# Designing a minibinder for a Gimesia protein

A tyrosine on a beta strand is the landmark of this binding site, which also takes in a loop rich in proline. The target is a carboxypeptidase regulatory-like domain-containing protein from Gimesia, or possibly one domain of it, and the binder is a 91-residue miniprotein with three helices. All structures and outcomes here come from computer prediction, so treat them as informed guesses rather than measurements.

Target sequence: MKSSLKYCGVLSGFIFLIAGCGGEPEIPTGQVKGKVSYEGAPVSEGVISFYSSELGVGASADLSEEGLYTITDPLKTGKYAVTILPPPEAPPQDAIPVSTKKEYKNIPLKYRDPNKSELTFEISEGDNSFDVNMTN

Starting binder: NEQEEERRQLFNRVYNFYRRRLQELRRELEDNDDLDPLRKMMILVEAQVLFQQFERFLQRRLNVDSEDFQRGVRRILREYEWFRRYRRRLR

This is the structural model for those sequences.
Amino acid sequence: MKSSLKYCGVLSGFIFLIAGCGGEPEIPTGQVKGKVSYEGAPVSEGVISFYSSELGVGASADLSEEGLYTITDPLKTGKYAVTILPPPEAPPQDAIPVSTKKEYKNIPLKYRDPNKSELTFEISEGDNSFDVNMTN
Amino acid sequence: NEQEEERRQLFNRVYNFYRRRLQELRRELEDNDDLDPLRKMMILVEAQVLFQQFERFLQRRLNVDSEDFQRGVRRILREYEWFRRYRRRLR
Repeated sequence: MKSSLKYCGVLSGFIFLIAGCGGEPEIPTGQVKGKVSYEGAPVSEGVISFYSSELGVGASADLSEEGLYTITDPLKTGKYAVTILPPPEAPPQDAIPVSTKKEYKNIPLKYRDPNKSELTFEISEGDNSFDVNMTN
Repeated sequence: NEQEEERRQLFNRVYNFYRRRLQELRRELEDNDDLDPLRKMMILVEAQVLFQQFERFLQRRLNVDSEDFQRGVRRILREYEWFRRYRRRLR
């Protein structure tokens, strides 16, 4: 079986979110999109993530240059904790270690921990919009 | 040839980088049975993000249709399968 090209849109979404649909849980789903900013300015580098330990689901999306995001796979309805993280460290390229020192001051530390961010969102069936404006 | 050697070295660097990061996350879950549930979910999401970044890197640098791309995805998928099994054991 050819694994990579059989991921029907998976390249932009989370496979393990869909894996829970084998027995088809009765919980409805919703799609989530929005914008992330810091003190009114778009956050152009980062990852927004949604977590529900109660539902056993999590998802993330990259931020665009305009701070926009879309969680590609539908999420079960319910309450989620949210974090904003800097982009993950990239593997070393031809000895160009430029990004290893970037601090991302536009993503305060509290937003990087789901227990400290105080960001929560209730996902409803259908389309959801969730905008975040971070402050110190 | 020189171009093929460069592609192999790039693959090995990228593969080892993501494998090491996934192994660190796995160790965190294995060594700490009493982790906060949100922390466990965060680790699982982080592992998924790492896997997706590896796939995108291979697509951009190694040609999507090449056998090297398919082999690389299968290797990292096997490393990631542990996280999928771990998640099934959670509620």

At the outset, the binder's first helix meets the target's proline-rich loop, with V14, F17 and Y18 gathered around target P91. On the second helix, M41, M42 and V45 touch the landmark tyrosine, target Y51, while L38 rests against target A81 and P114. Binder D36 hydrogen-bonds to target N115, and binder R87 to the backbone of target G56.

Each variant makes its changes to the incumbent, the best binder so far, and is judged against it.

1. Does predicted binding rise after F17W and R21K? Yes, it rises, and both changes carry forward in a new incumbent. On the first helix, W17 lies along target E89, A90 and P91 much as the phenylalanine did, though it misses target P92. K21 forms a salt bridge with target E89, where the arginine had no lasting partner. Binder R13 also reaches target Q93, and binder R60 pairs with target D94. A broad ring and a positive charge plausibly suit a loop of prolines and acids, but their shares of the gain cannot be separated.

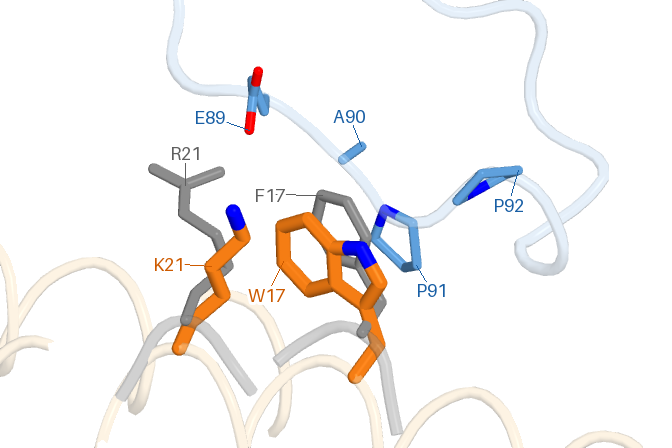
F17W and R21K beside target E89, A90, P91 and P92, with old side chains in gray, new ones in orange and target residues in blue. Each close-up shows one of several predicted models, with close polar atoms joined by dashes; the discussion ignores those that don't recur across predictions.

2. Are P37R and F69N harmful or helpful? Harmful, the prediction suggests. On the second helix, R37 hydrogen-bonds to the backbone of target S53, which the proline only grazed, but binder Q53 loses touch with target P88. Position 69, on the third helix, stays clear of the target either way. The contacts explain little, and the cost may lie in the binder's own fold.

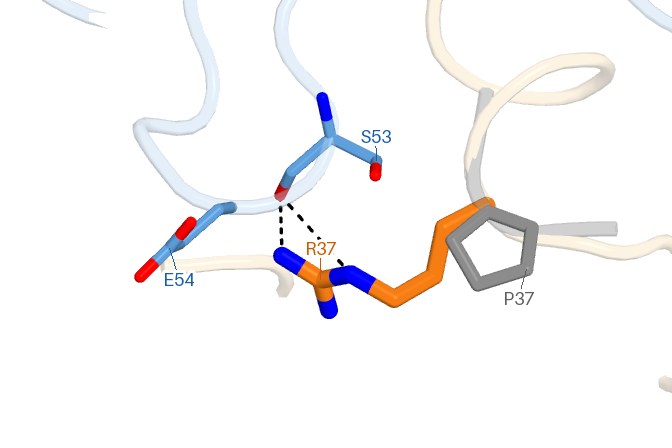
P37R near target S53 and E54, with the old binder overlaid on the new pose.

3. Hypothetically, would V49Q and R60S make the binder worse or better? Neither, as modelled, so the incumbent stays. Q49, on the second helix, hydrogen-bonds to target S60, which the valine just brushed. The serine at binder position 60 gives up the salt bridge to target D94, and binder R13 leaves target Q93. Either the gains and losses cancel or these contacts count for little.

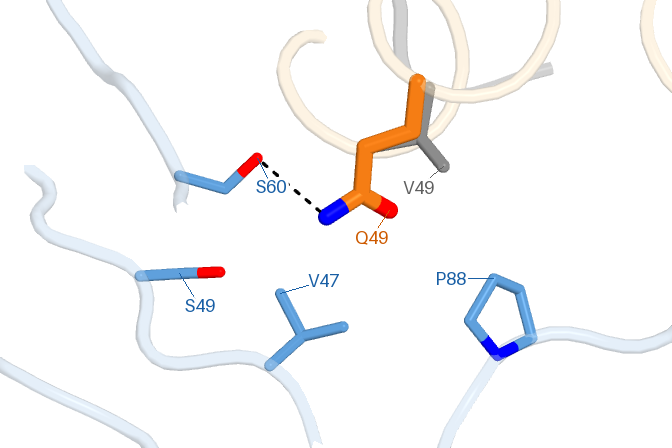
V49Q with target V47, S49, S60 and P88.

4. What is the verdict on L38K and M41I: tighter, looser or the same? Much looser, by prediction. K38 keeps target P114 but loses A81, while I41 keeps target Y51, S53 and G56 but loses V57. A charge is probably unwelcome in the nonpolar spot that leucine filled, and branched isoleucine lacks methionine's reach. Either change could be responsible.

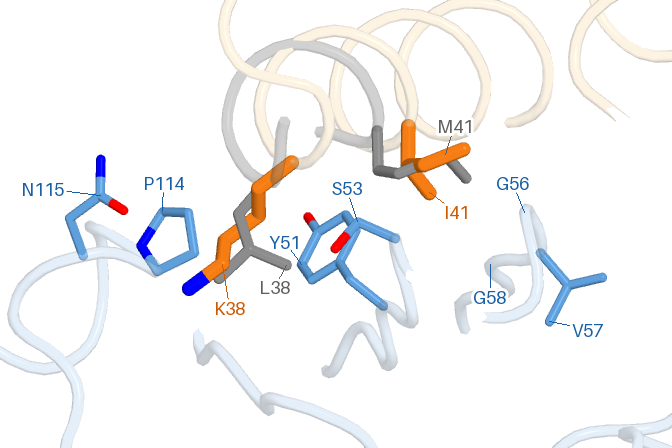
L38K and M41I among target Y51, S53, G56, V57 and P114.

5. Does computed binding rise after K21P and L38Q? No, it falls sharply. P21 cannot make the salt bridge to target E89, and Q38 touches target P114 but not A81. The binder slides, picking up contacts with target G58, P88 and the E89 backbone while losing those with target S53, D94 and N115. Proline likely disturbs the first helix, and polar glutamine seems a poor stand-in for leucine.

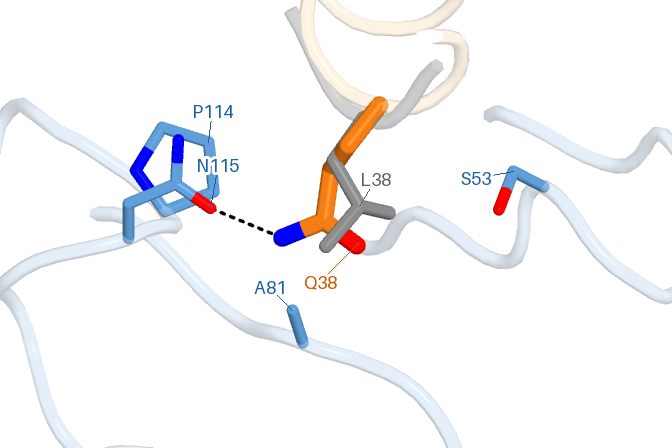
L38Q near target A81, P114 and N115, with the old binder overlaid on the new pose.

6. Do Q53F and R91V harm or help? They are predicted to harm. F53, on the second helix, adds target P87 to the glutamine's contact with P88. At the binder's tail, V91 only skims target G56, much as the arginine did. Binder R13, V49 and L50 gain contacts, while the salt bridge to target D94 goes. The larger nonpolar contact brings no net benefit, and the reason is unclear.

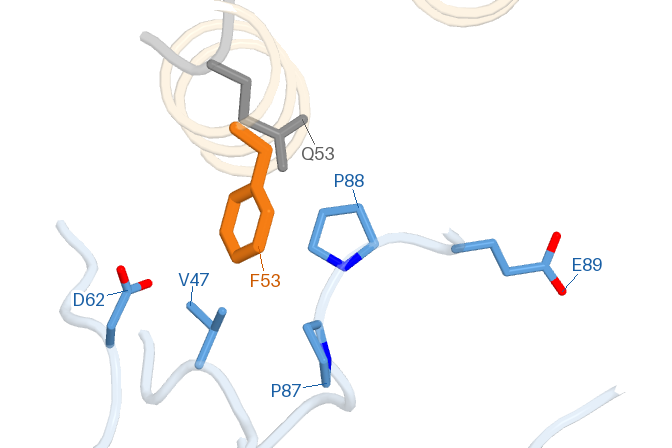
Q53F with target V47, D62, P87 and P88.

7. In principle, would Y18D and K21A make binding worse or better? Worse, in the model. D18 loses the tyrosine's contact with target P91, and A21 loses the salt bridge to target E89. Farther off, the contacts with target P88 and D94 disappear too. Removing a ring and a positive charge while adding an acid probably leaves the first helix poorly matched to this acidic, proline-rich loop.

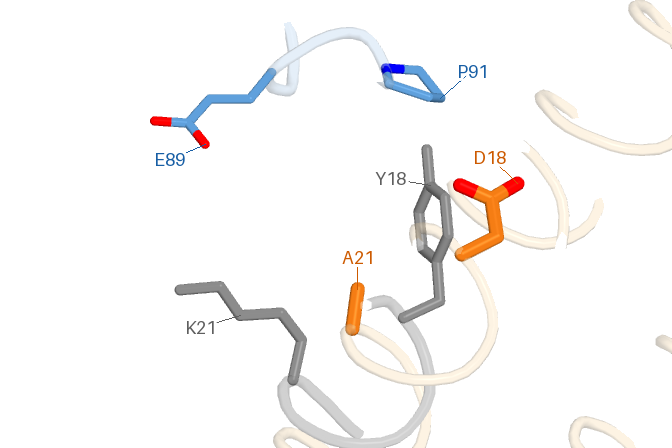
Y18D and K21A opposite target E89 and P91.

8. Is binding tighter, looser or the same with L38A and Q53A? It is expected to be far looser. A38 still touches target P114 but falls short of A81, A53 no longer reaches target P88, and the binder settles in a shifted position. Trimming both side chains presumably leaves gaps at separate points along the second helix.

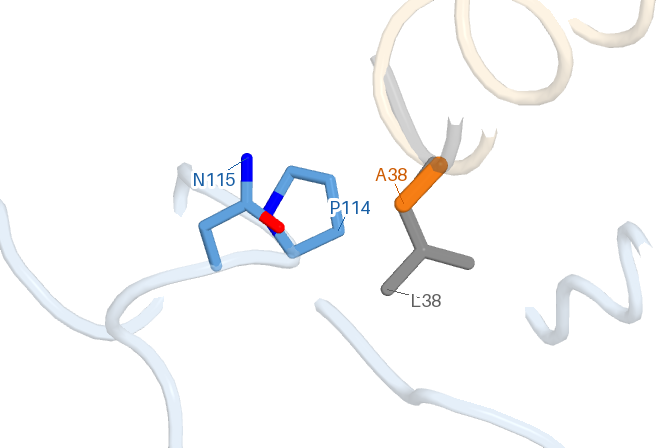
L38A beside target P114 and N115, with the old binder overlaid on the new pose.

9. Does predicted binding go up after L38I and R87Q? No, it drops steeply. On the third helix, Q87 preserves the arginine's hydrogen bond to the backbone of target G56. I38 keeps target P114 but trades A81 for Y51. Isoleucine is as large and as nonpolar as leucine, so shape may be what matters at 38, although the lost charge at 87 could contribute.

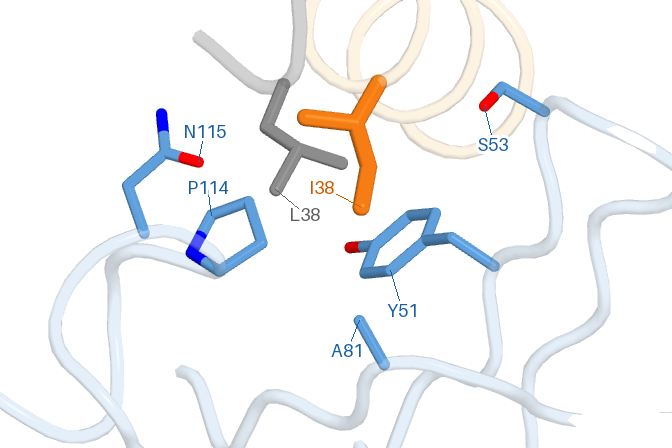
L38I among target Y51, A81, P114 and N115.

10. Is the pair M41W and R91K harmful or helpful? Very harmful, according to the prediction. W41 keeps target Y51 but leaves S53, G56 and V57, instead touching target G58 and A59 and hydrogen-bonding to target S49. K91 loses the tail's faint contact with the target, and the whole binder docks differently. The rigid tryptophan probably cannot fit where flexible methionine lay.

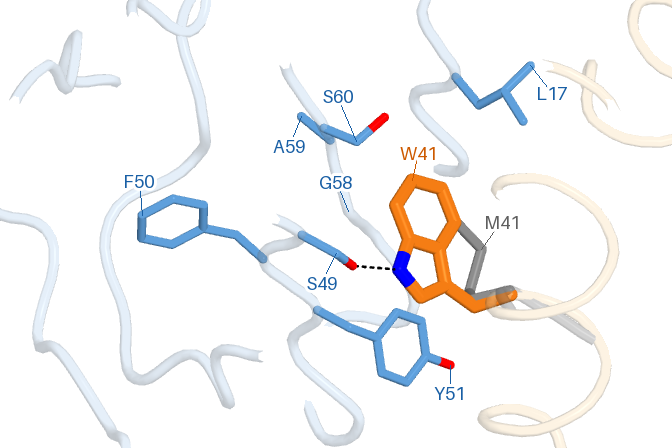
M41W with target S49, Y51, G58 and A59, with the old binder overlaid on the new pose.

11. Would L38A and R91E, in theory, leave the binder worse or better? Far worse, as computed. A38 again misses target A81, and E91 leaves the neighborhood of target G56 for I18. The binder moves, shedding contacts with target Q93 and D94. L38A has now fared badly with different companion changes, which points toward the missing leucine.

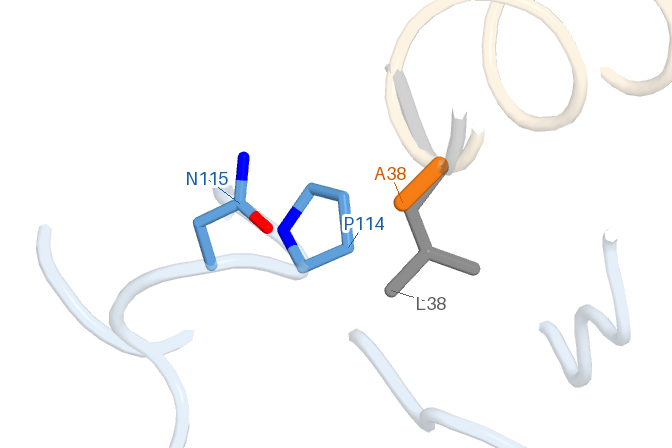
L38A near target P114 and N115, with the old binder overlaid on the new pose.

12. What is the call on M41L and M42H: tighter, looser or the same? Much looser, the model indicates. L41 keeps target G56 and V57 but loses Y51 and S53. H42 hydrogen-bonds to target Y51 and keeps P114 but gives up L85. Binder L38 also slips off target A81, and the salt bridge to target D94 breaks. New contacts with target V47 and D62 do not compensate, which suggests that close nonpolar packing around the tyrosine matters more.

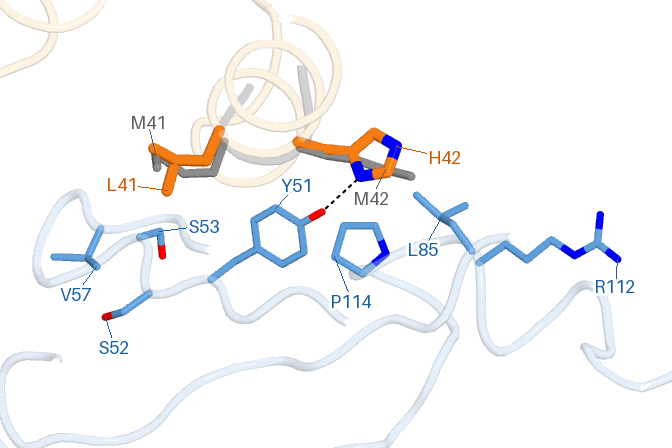
M41L and M42H around target Y51, S53, V57, L85 and P114.

13. Does modelled binding rise after V49I and Q53R? No, it stays about flat, and neither change is kept. I49 sits more firmly against target S60 than the valine did. R53 retains target P88 and adds a salt bridge to target D62, while binder R13 loses target Q93. An exposed salt bridge may gain little over the same charges surrounded by water.

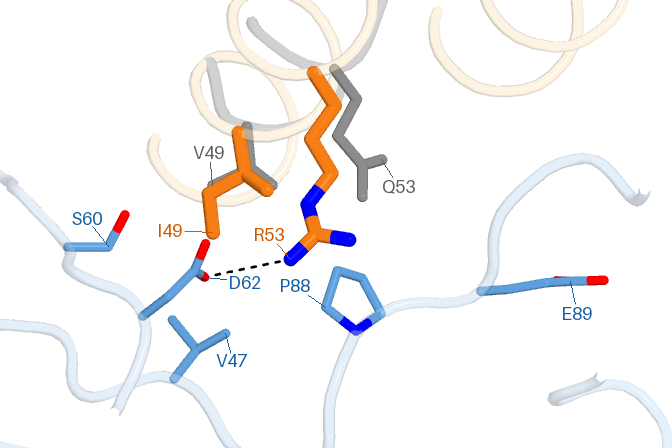
V49I and Q53R with target V47, S60, D62 and P88.

14. Are Q53Y and R91Q harmful or helpful? Helpful, by prediction, and this variant becomes the incumbent. Y53 keeps target P88 and both touches and hydrogen-bonds to target D62. Q91 turns the tail's glancing contact into a hydrogen bond with the backbone of target G56. The binder shifts, bringing its L50 onto target P88 and its R56 into a salt bridge with target D62, while R13 and R60 lose contacts with target Q93 and D94. Tyrosine may suit this spot by offering both a ring and a hydroxyl, which neither phenylalanine nor arginine does, but the tail change could share the credit.

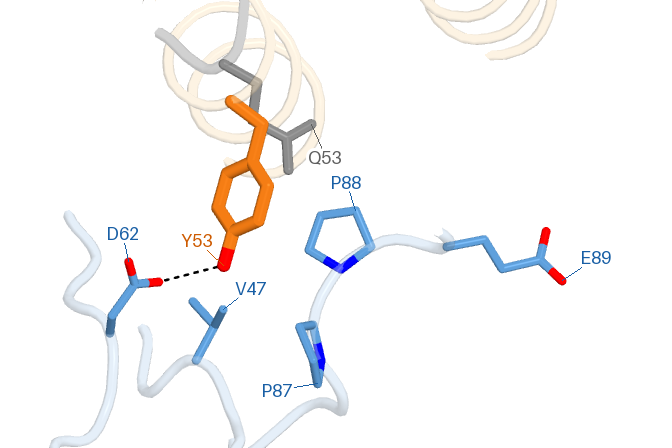
Q53Y with target V47, D62, P87 and P88.

15. Hypothetically, would M42F and F83L make this new incumbent worse or better? Worse, as predicted. F42 touches target Y51, L85 and P114, just as the methionine did, and position 83 on the third helix has no stable target contact before or after. The binder moves, gaining target V47 and P87 but breaking K21's salt bridge to target E89. The stiffer ring may nudge it out of place, or L83 may weaken its core.

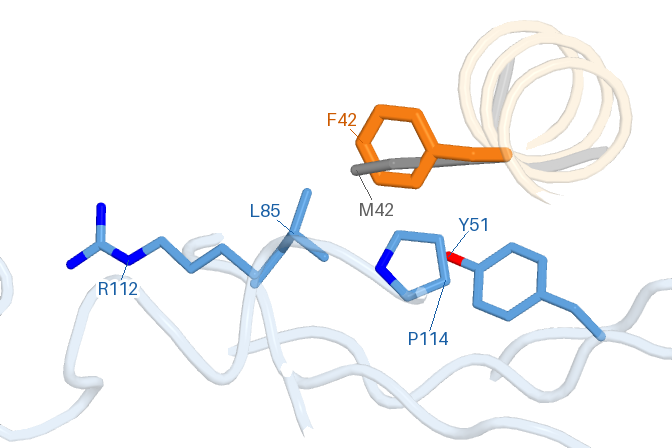
M42F among target Y51, L85, R112 and P114.

16. What is the verdict on V14F and R56K: tighter, looser or the same? Looser, in the prediction. F14 keeps the valine's contact with target P91, and K56 keeps the arginine's salt bridge to target D62. Elsewhere, contacts with target V47, Y51 and P87 appear, but binder K21 loses target E89 and binder D36 loses target N115. The bulkier ring may tilt the binder enough to break those polar links.

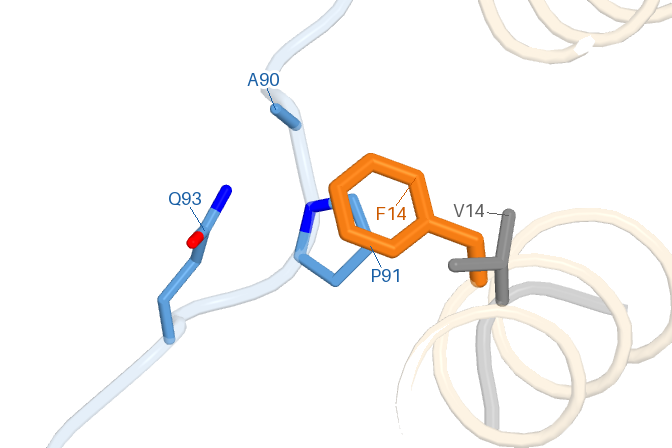
V14F beside target A90, P91 and Q93.

The best design overall is variant 14, which carries F17W, R21K, Q53Y and R91Q. It is predicted to bind far better than the starting binder, and its interface is modelled with confidence.

Final binder: NEQEEERRQLFNRVYNWYRRKLQELRRELEDNDDLDPLRKMMILVEAQVLFQYFERFLQRRLNVDSEDFQRGVRRILREYEWFRRYRRRLQ

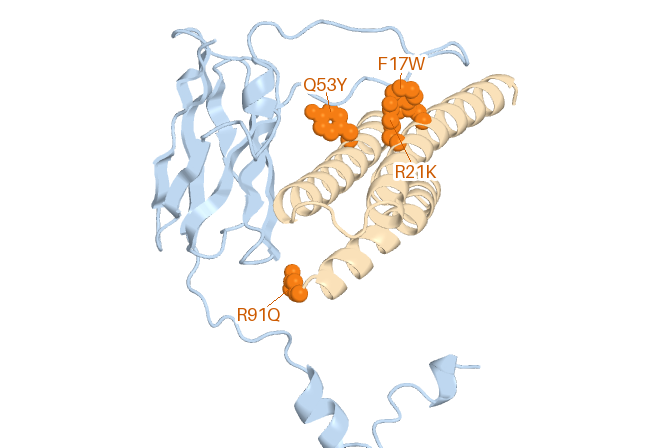
The whole final complex, with the target in pale blue, the binder in pale orange and the side chains that differ from the start as orange spheres.

So what does this target want? Above all, the predictions favor a close nonpolar fit from the binder's second helix: leucine at 38 against target A81 and P114, and methionines at 41 and 42 around target Y51, with V45 alongside. Every variant that alters 38 or 41 fares far worse, even with isoleucine or leucine as the replacement, though each also carries another change.

Along the target's proline-rich loop, the predictions favor aromatic rings at binder positions 17 and 18, a small side chain at 14, and lysine at 21 to pair with target E89. Tyrosine at 53 spans target P88 and D62, supported by binder R56. At the edges, the favored design uses polar side chains, with D36 bonding to target N115, and R87 and Q91 to the backbone of target G56.

The predictions argue against shrinking, reshaping or adding polarity to the side chains at 38, 41 and 42, and against putting an acid or a proline in the first helix opposite the loop. They also give little reason to chase extra hydrogen bonds or salt bridges at the expense of the fit around target Y51 and P114.